Side-chain edits in a minibinder against pyrroline-5-carboxylate reductase

The site on this proline-biosynthesis enzyme from Enterobacteriaceae poses a problem of mixed chemistry. A binder must cover helices rich in alanine, methionine and aromatic residues while accommodating the charged and polar groups among them.

Target sequence: MEKKIGFIGCGNMGKAILGGLIASGQVQPGQIWVYTPSPDKVAALHDQYGINAAQSAQDVAQVADIVFGAVKPGIMVKVLSDVASSLNKDSLVVSIAAGVTLDQLARALGHDRKIVRAMPNTPSLVNAGMTSVTPNALVTSEETAEILTIFRCFGQAEIISEAMIHPVVGVSGSAPAYVFMFIEAMADAAVLGGMPRAQAYKFAAQAVMGSAKWCWKAQSIRAR

Starting binder, 64 residues: MDFLTNFAYALRKKLEKFEKGDGDRERYLILPMLEDDGEWRRYKFHFTIDDNDNVILDYYERYD

Co-folded model of the target and the binder:
């Protein structure tokens, strides 16, 4: 795609999105601008990925066609409010903050802003994510397809209504923590049975991943 | 003890510890990750329980 992509903030999830985009070849590093308050972090991202290190959130907002808000939920509204006047007229803002509604985002950015509320999950960090995508009424079908393409660089992505976000995020957002504990408990039991710990983790993780792959394949067949 | 009994006990203990947490809405897990250089390293994953009781990753960091 030919669009310029901006990141305001870049925590672990922001970095996963950035890395997935570049690895997919969907965008070149020169199409990406990143700002974080930590100059060392932005410099490290520049050194690792070759992206443009921005000096301010406003610089990102001025240049980007698609702006990712990748800061903590508690500061998202404030951060977006502070850059709203710097955004290009037709730019689209994607929030990945948990619990920040489209209405709250629109109050920060303006009700005439194209806004996507996205909820990626922890396995996005290993390119196996499941992201819910919720565009507001101003986002076109072509722009929605572009956003889906971005999130599909590091997993699966589906459009859902905002009313459905709570139950969907409950499944995709919460389950990974419990699956991690499930895998760890299997490994612990294997270690008690005599397996070396590193081997126990490999067998347990593969057993869960293979089982999930089986269920995914079966769900696709059954849904047809 | 056999595998199934040990697994069930270990899982129960991990769930109990996770529910107790570090604070009101904070939770964590310490997990190994296989790094690109082939080495296993431990990371602390920090989660927040949101107002809808969803477990949301905040960040992770090297544990040791």
């Amino acid at each position: 795609m030919e669009k310029k992509i901006g990141f305001i903030g870049c925590g672990n999830m922001g970095k996963a999105i950035l890395g997935g985009l570049i690895a997919s070849g969907q965008v070149q590093p020169g199409q990406i601008w990143v700002y974080t308050p930590s100059p060392d972090k932005v410099a490290a991202l520049h050194d690792q990925y070759g992206i443009n290190a921005a000096q301010s959130a406003q610089d990102v907002a001025q240049v980007a066609d698609i702006v990712f808000g990748a800061v903590k939920p508690g500061i998202m509204v404030k951060v977006l409010s502070d850059v709203a006047s710097s955004l290009n007229k037709d730019s689209l803002v994607v929030s990945i903050a948990a619990g920040v509604t489209l209405d709250q985002l629109a109050r920060a950015l303006g009700h005439d802003r194209k806004i996507v509320r996205a909820m990626p999950n922890t396995p996005s960090l290993v390119n196996a994510g499941m992201t819910s995508v919720t565009p507001n009424a101003l986002v076109t079908s072509e722009e929605t397809a572009e956003i889906l393409t971005i999130f599909r660089c590091f997993g699966q992505a589906e459009i859902i209504s905002e009313a459905m976000i709570h139950p969907v995020v409950g499944v995709s957002g919460s389950a990974p923590a419990y699956v991690f504990m499930f895998i760890e408990a299997m490994a612990d039991a294997a270690v008690l049975g005599g397996m070396p710990r590193a081997q126990a983790y490999k067998f347990a993780a593969q057993a869960v991943m293979g089982s999930a792959k089986w269920c995914w394949k079966a769900q696709s067949i059954r849904a047809r | 003890m056999d595998f199934l009994t040990n697994f069930a006990y270990a899982l129960r203990k991990k769930l109990e510890k996770f529910e107790k947490g570090d604070g009101d809405r904070e939770r964590y897990l310490i997990l190994p990750m296989l790094e690109d250089d082939g080495e296993w390293r431990r990371y602390k994953f920090h989660f927040t329980i949101d107002d809808n009781d969803n477990v949301i990753l905040d960040y992770y960091e090297r544990y040791d």

None of these binders has been made or assayed, and all structures and binding effects are computed. Each mutant is built on and compared with the baseline, the best design so far.

1. N6F/K14E/P32R lowers predicted affinity sharply and yields no reliable pose. In the baseline, the binder's helical Lys14 forms a salt bridge with target Asp188 and lies against target Glu184. Glutamate would face two like charges, a plausible cause, although the other edits also alter interface residues.

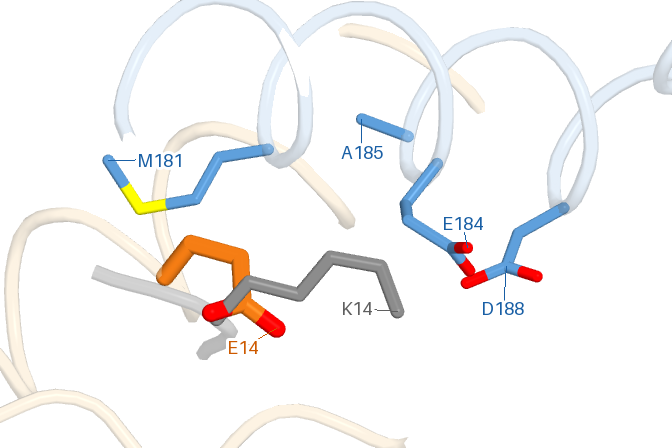
K14E near target Glu184 and Asp188, with the old side chain gray, the new one orange and target residues blue. Dashes in these pictures mark polar contacts in a single prediction; the text counts only contacts that most of the models share.

2. L11I/F18K/Y60T is predicted to bind far worse, and its placement is uncertain. The binder's Leu11 and Phe18 both cover target Met181, while its Tyr60 rests on target Leu125. Branching near the helix backbone, a new charge and a shorter side chain could each disturb this nonpolar packing.

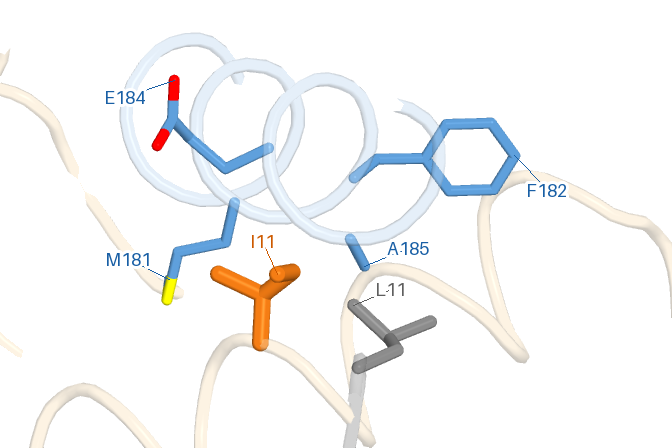
L11I laid onto the baseline pose, with target Met181, Phe182 and Ala185.

3. F3M/D53M/L57A is predicted to be deleterious. On the binder's third strand, Ala57 hardly reaches target Thr122, which leucine covered. Binder Met3 trades target Met186 for Ala190, and position 53 makes no lasting contact either way. Thinner packing may explain the decline.

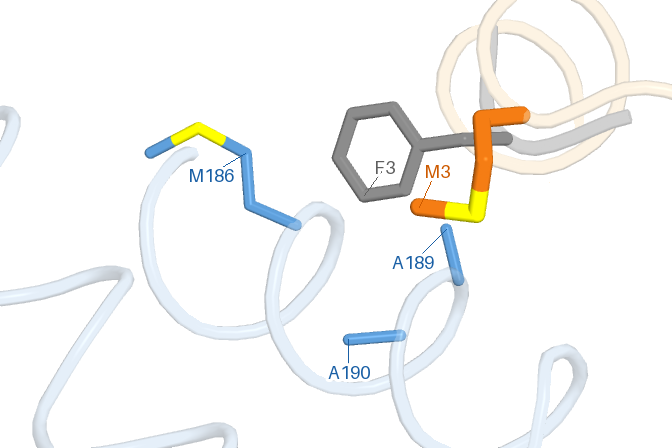
F3M beside target Met186, Ala189 and Ala190.

4. With L11W/L15A/W40F, predicted affinity falls steeply and no dependable pose emerges. Tryptophan may crowd the space that binder Leu11 fills against target Met181, Phe182 and Ala185. The smaller residues at binder positions 15 and 40 may leave target Tyr178 and Tyr201 less covered.

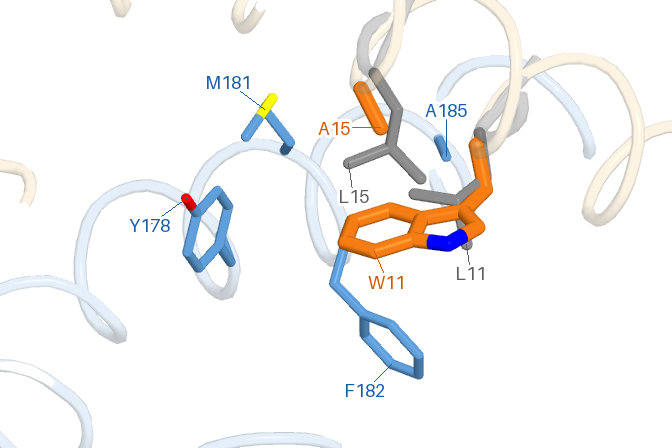
L11W/L15A with target Tyr178, Met181, Phe182 and Ala185.

5. A10S/L31M/P32R is predicted to be neutral, so the baseline stands. Binder Ser10 and Arg32 gain hydrogen bonds to target Asp188 and Tyr201, respectively, but Arg32 approaches the like charge of target Arg197. Binder Met31 keeps target Phe180 and loses Glu184. Gains and losses may cancel, and P32R alone seems unlikely to explain mutant 1.

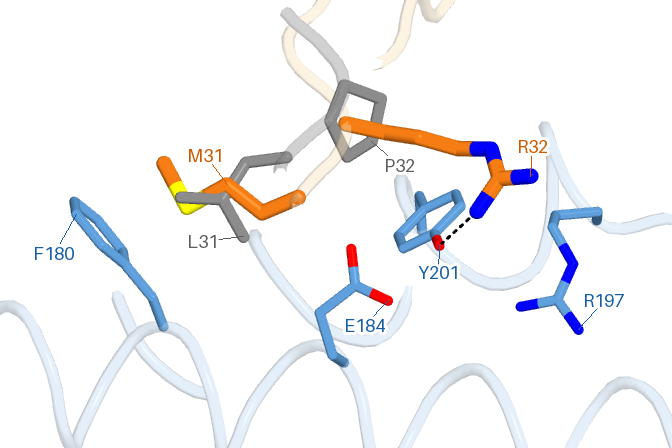
P32R/L31M with target Phe180, Glu184, Arg197 and Tyr201.

6. F18Y/N54D is predicted to be strongly deleterious, with no trustworthy pose. Binder Phe18 and Asn54 originally touch target Met181 and Val169, respectively. Placing a hydroxyl or a carboxylate against these nonpolar groups could cost hydration without supplying a partner.

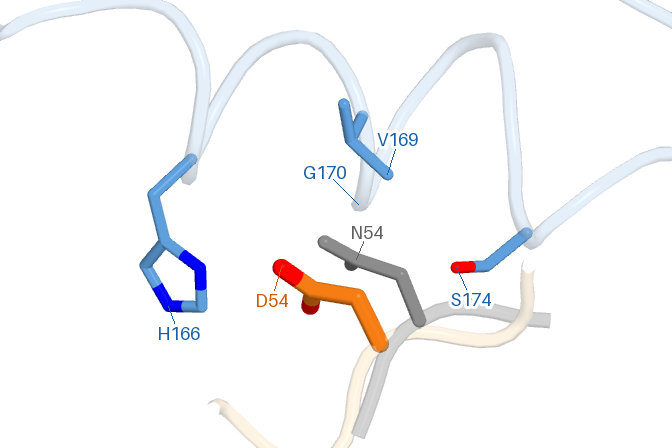
N54D near target His166, Val169 and Ser174.

7. Predicted affinity rises with A10I/N54Q/L57M, which becomes the baseline. Binder Ile10 extends alanine's contact with target Ala185 to Asp188 and Ala189. Binder Gln54, one methylene longer than asparagine, keeps target Val169 and hydrogen-bonds to the backbone of target His166. Binder Met57 stays on target Thr122, and binder Glu19 gains a hydrogen bond to target Tyr178. Greater reach plausibly helps, though no edit is isolated.

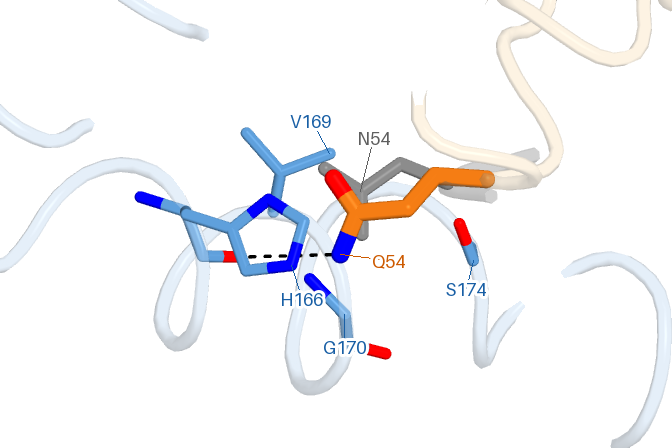
N54Q near target His166, Val169 and Ser174.

8. N52K/Y60L is predicted to bind better, and both edits are carried into the new baseline. Lys52, in a binder loop, touches target His166 as asparagine did. Binder Leu60 keeps target Leu125 and the backbone hydrogen bond to target Asn12, so an aromatic ring appears unnecessary here. Binder Phe45 gains target Phe180, but other contacts lapse, including the Glu19 hydrogen bond, and the contacts do not clearly explain the improvement.

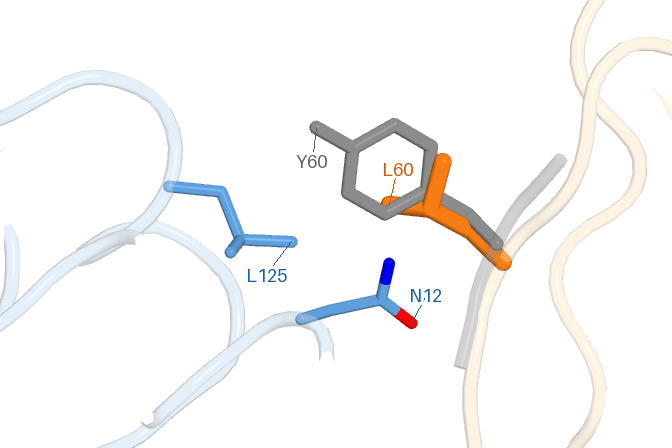
Y60L with target Asn12 and Leu125.

9. For F3W/F7L/L34H, predicted affinity falls sharply. In the binder helix, Trp3 adds target Met186, but Leu7 loses phenylalanine's contact with target Phe182, and Asn6 leaves target Leu192. Binder position 34 loses only a marginal contact. Redistributing bulk may seat the helix less well.

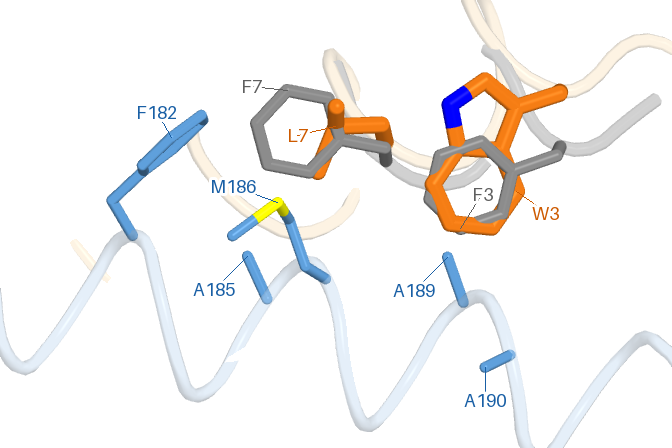
F7L/F3W with target Phe182, Ala185, Met186 and Ala189.

10. L15I/L31I leaves predicted affinity about the same and is not retained. Like leucine, binder Ile15 covers target Tyr178 and Met181. Ile31, on the binder's first strand, keeps target Phe180 while losing Glu184. Both positions seem to tolerate another aliphatic side chain of equal size.

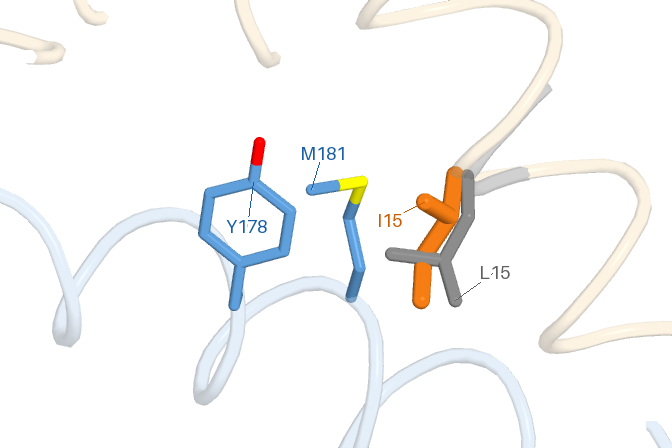
L15I against target Tyr178 and Met181.

11. F47Y/Y59Q is predicted to bind far worse. On the binder's second strand, Tyr47 loses phenylalanine's contact with target Ala177, while binder position 59 only grazes target Asn12 before and after. Several other contacts rearrange. The added hydroxyl may suit this nonpolar spot poorly, although losing Tyr59 could also affect the binder's own fold.

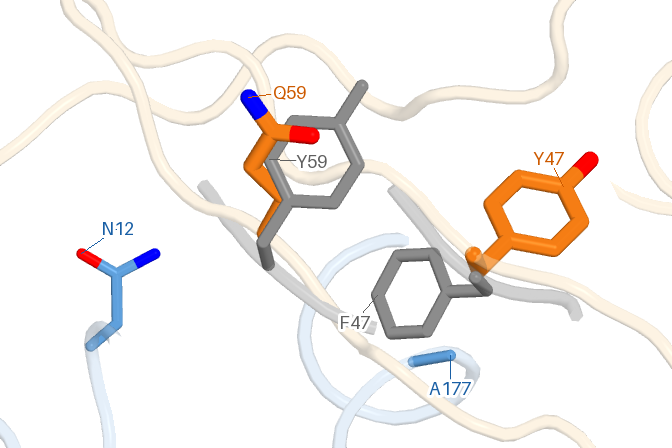
Y59Q/F47Y with target Asn12 and Ala177.

12. F7L/L11M/F45L lowers predicted affinity. Binder Leu7 keeps all its target partners this time, and Met11 adds target Met181. Binder Leu45 holds target Phe180 but loses Thr122. Replacing two rings with smaller side chains may loosen packing even where contacts persist.

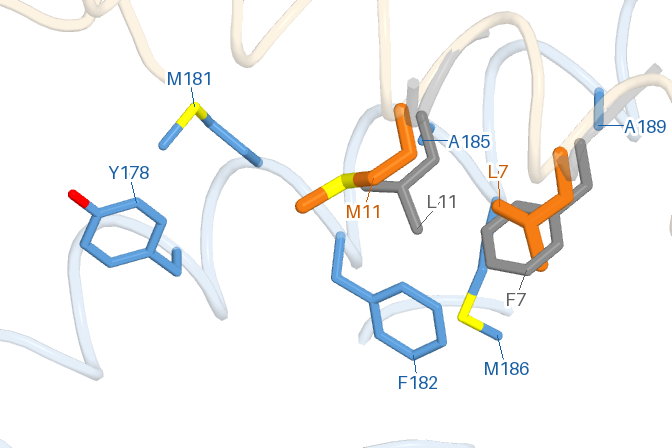
F7L/L11M with target Met181, Phe182, Ala185 and Met186.

13. A large fall in predicted affinity follows L31A/Q54L. Binder Ala31 no longer reaches target Phe180 or Glu184. Binder Leu54 still touches target His166 and Val169 and adds Gly170, but cannot make glutamine's hydrogen bonds to the His166 backbone and side chain. Either loss could contribute.

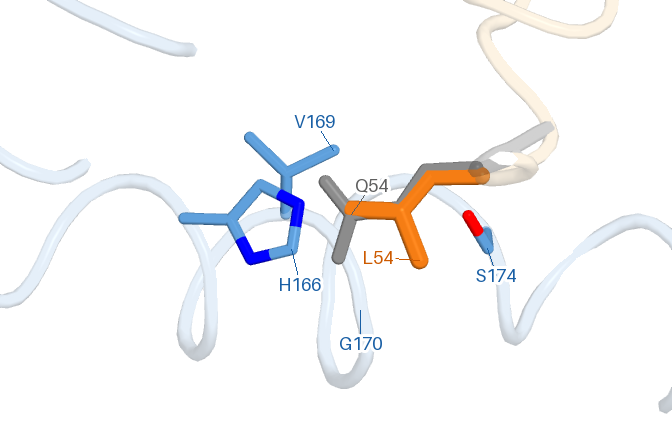
Q54L near target His166, Val169 and Gly170.

14. K14L/L15M is predicted to be strongly deleterious, and the model cannot place it reliably. Leucine at binder position 14 cannot form the salt bridge to target Asp188. Together with mutant 1, this suggests that the positive charge matters, although methionine could also disturb the packing of binder position 15 on target Tyr178 and Met181.

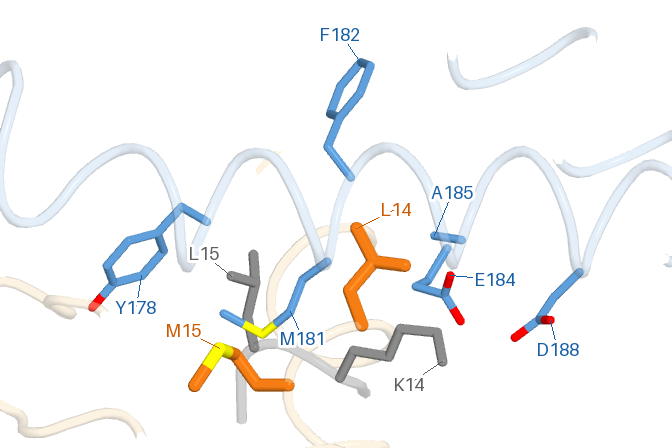
K14L/L15M laid onto the baseline pose, with target Tyr178, Met181, Glu184 and Asp188.

15. L15I/K52N/Q54N is predicted to bind worse. Binder Ile15 and Asn52 keep their target partners, whereas the shorter Asn54 retains target Val169 but loses the hydrogen bonds to His166. Since L15I appears tolerated in mutant 10, the two returns to asparagine are the likelier cause.

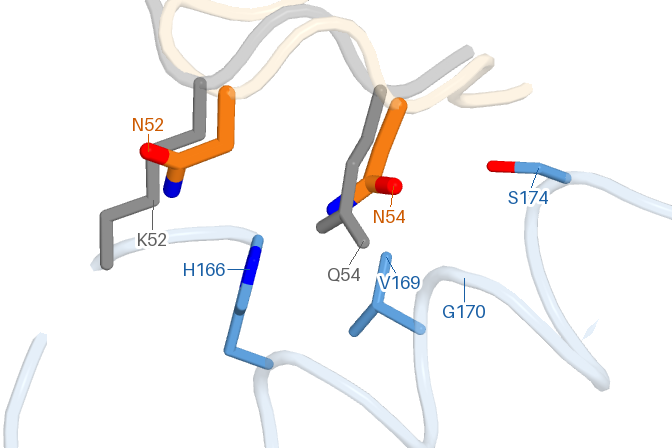
Q54N/K52N near target His166 and Val169.

The best design is mutant 8, which carries A10I/N52K/N54Q/L57M/Y60L relative to the start. It is predicted to bind far better than the starting binder, and its interface is modelled with confidence.

Final sequence: MDFLTNFAYILRKKLEKFEKGDGDRERYLILPMLEDDGEWRRYKFHFTIDDKDQVIMDYLERYD

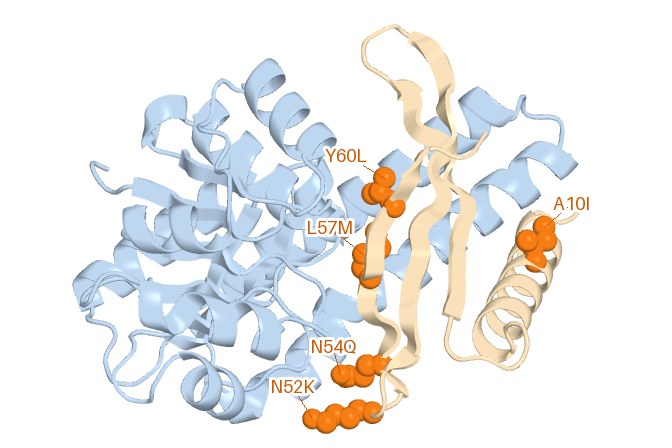
The final complex, with the target pale blue, the binder pale orange and side chains that differ from the start as orange spheres.

The predictions favor a broad nonpolar face with a few well-placed polar groups, although every preference is inferred from combined edits. On the binder helix, Phe3, Phe7, Ile10, Leu11, Leu15 and Phe18 cover the target from Tyr178 to Ala190. On the binder strands, position 31 suits a sizeable aliphatic residue against target Phe180, and positions 45 and 47 suit phenylalanine. Binder Met57 and Leu60 cover target Thr122 and Leu125, while Leu29, Pro32 and Trp40 extend the nonpolar face.

The favored polar groups are binder Lys14, paired with target Asp188, and binder Gln54, whose amide reaches target His166, with Lys52 alongside. The backbones of binder residues 55 and 60 hydrogen-bond to target Ser174 and Asn12. The predictions argue against removing the positive charge at binder position 14, shrinking 31 or 57 to alanine, adding polarity at 18 or 47, and replacing Leu11 or Gln54.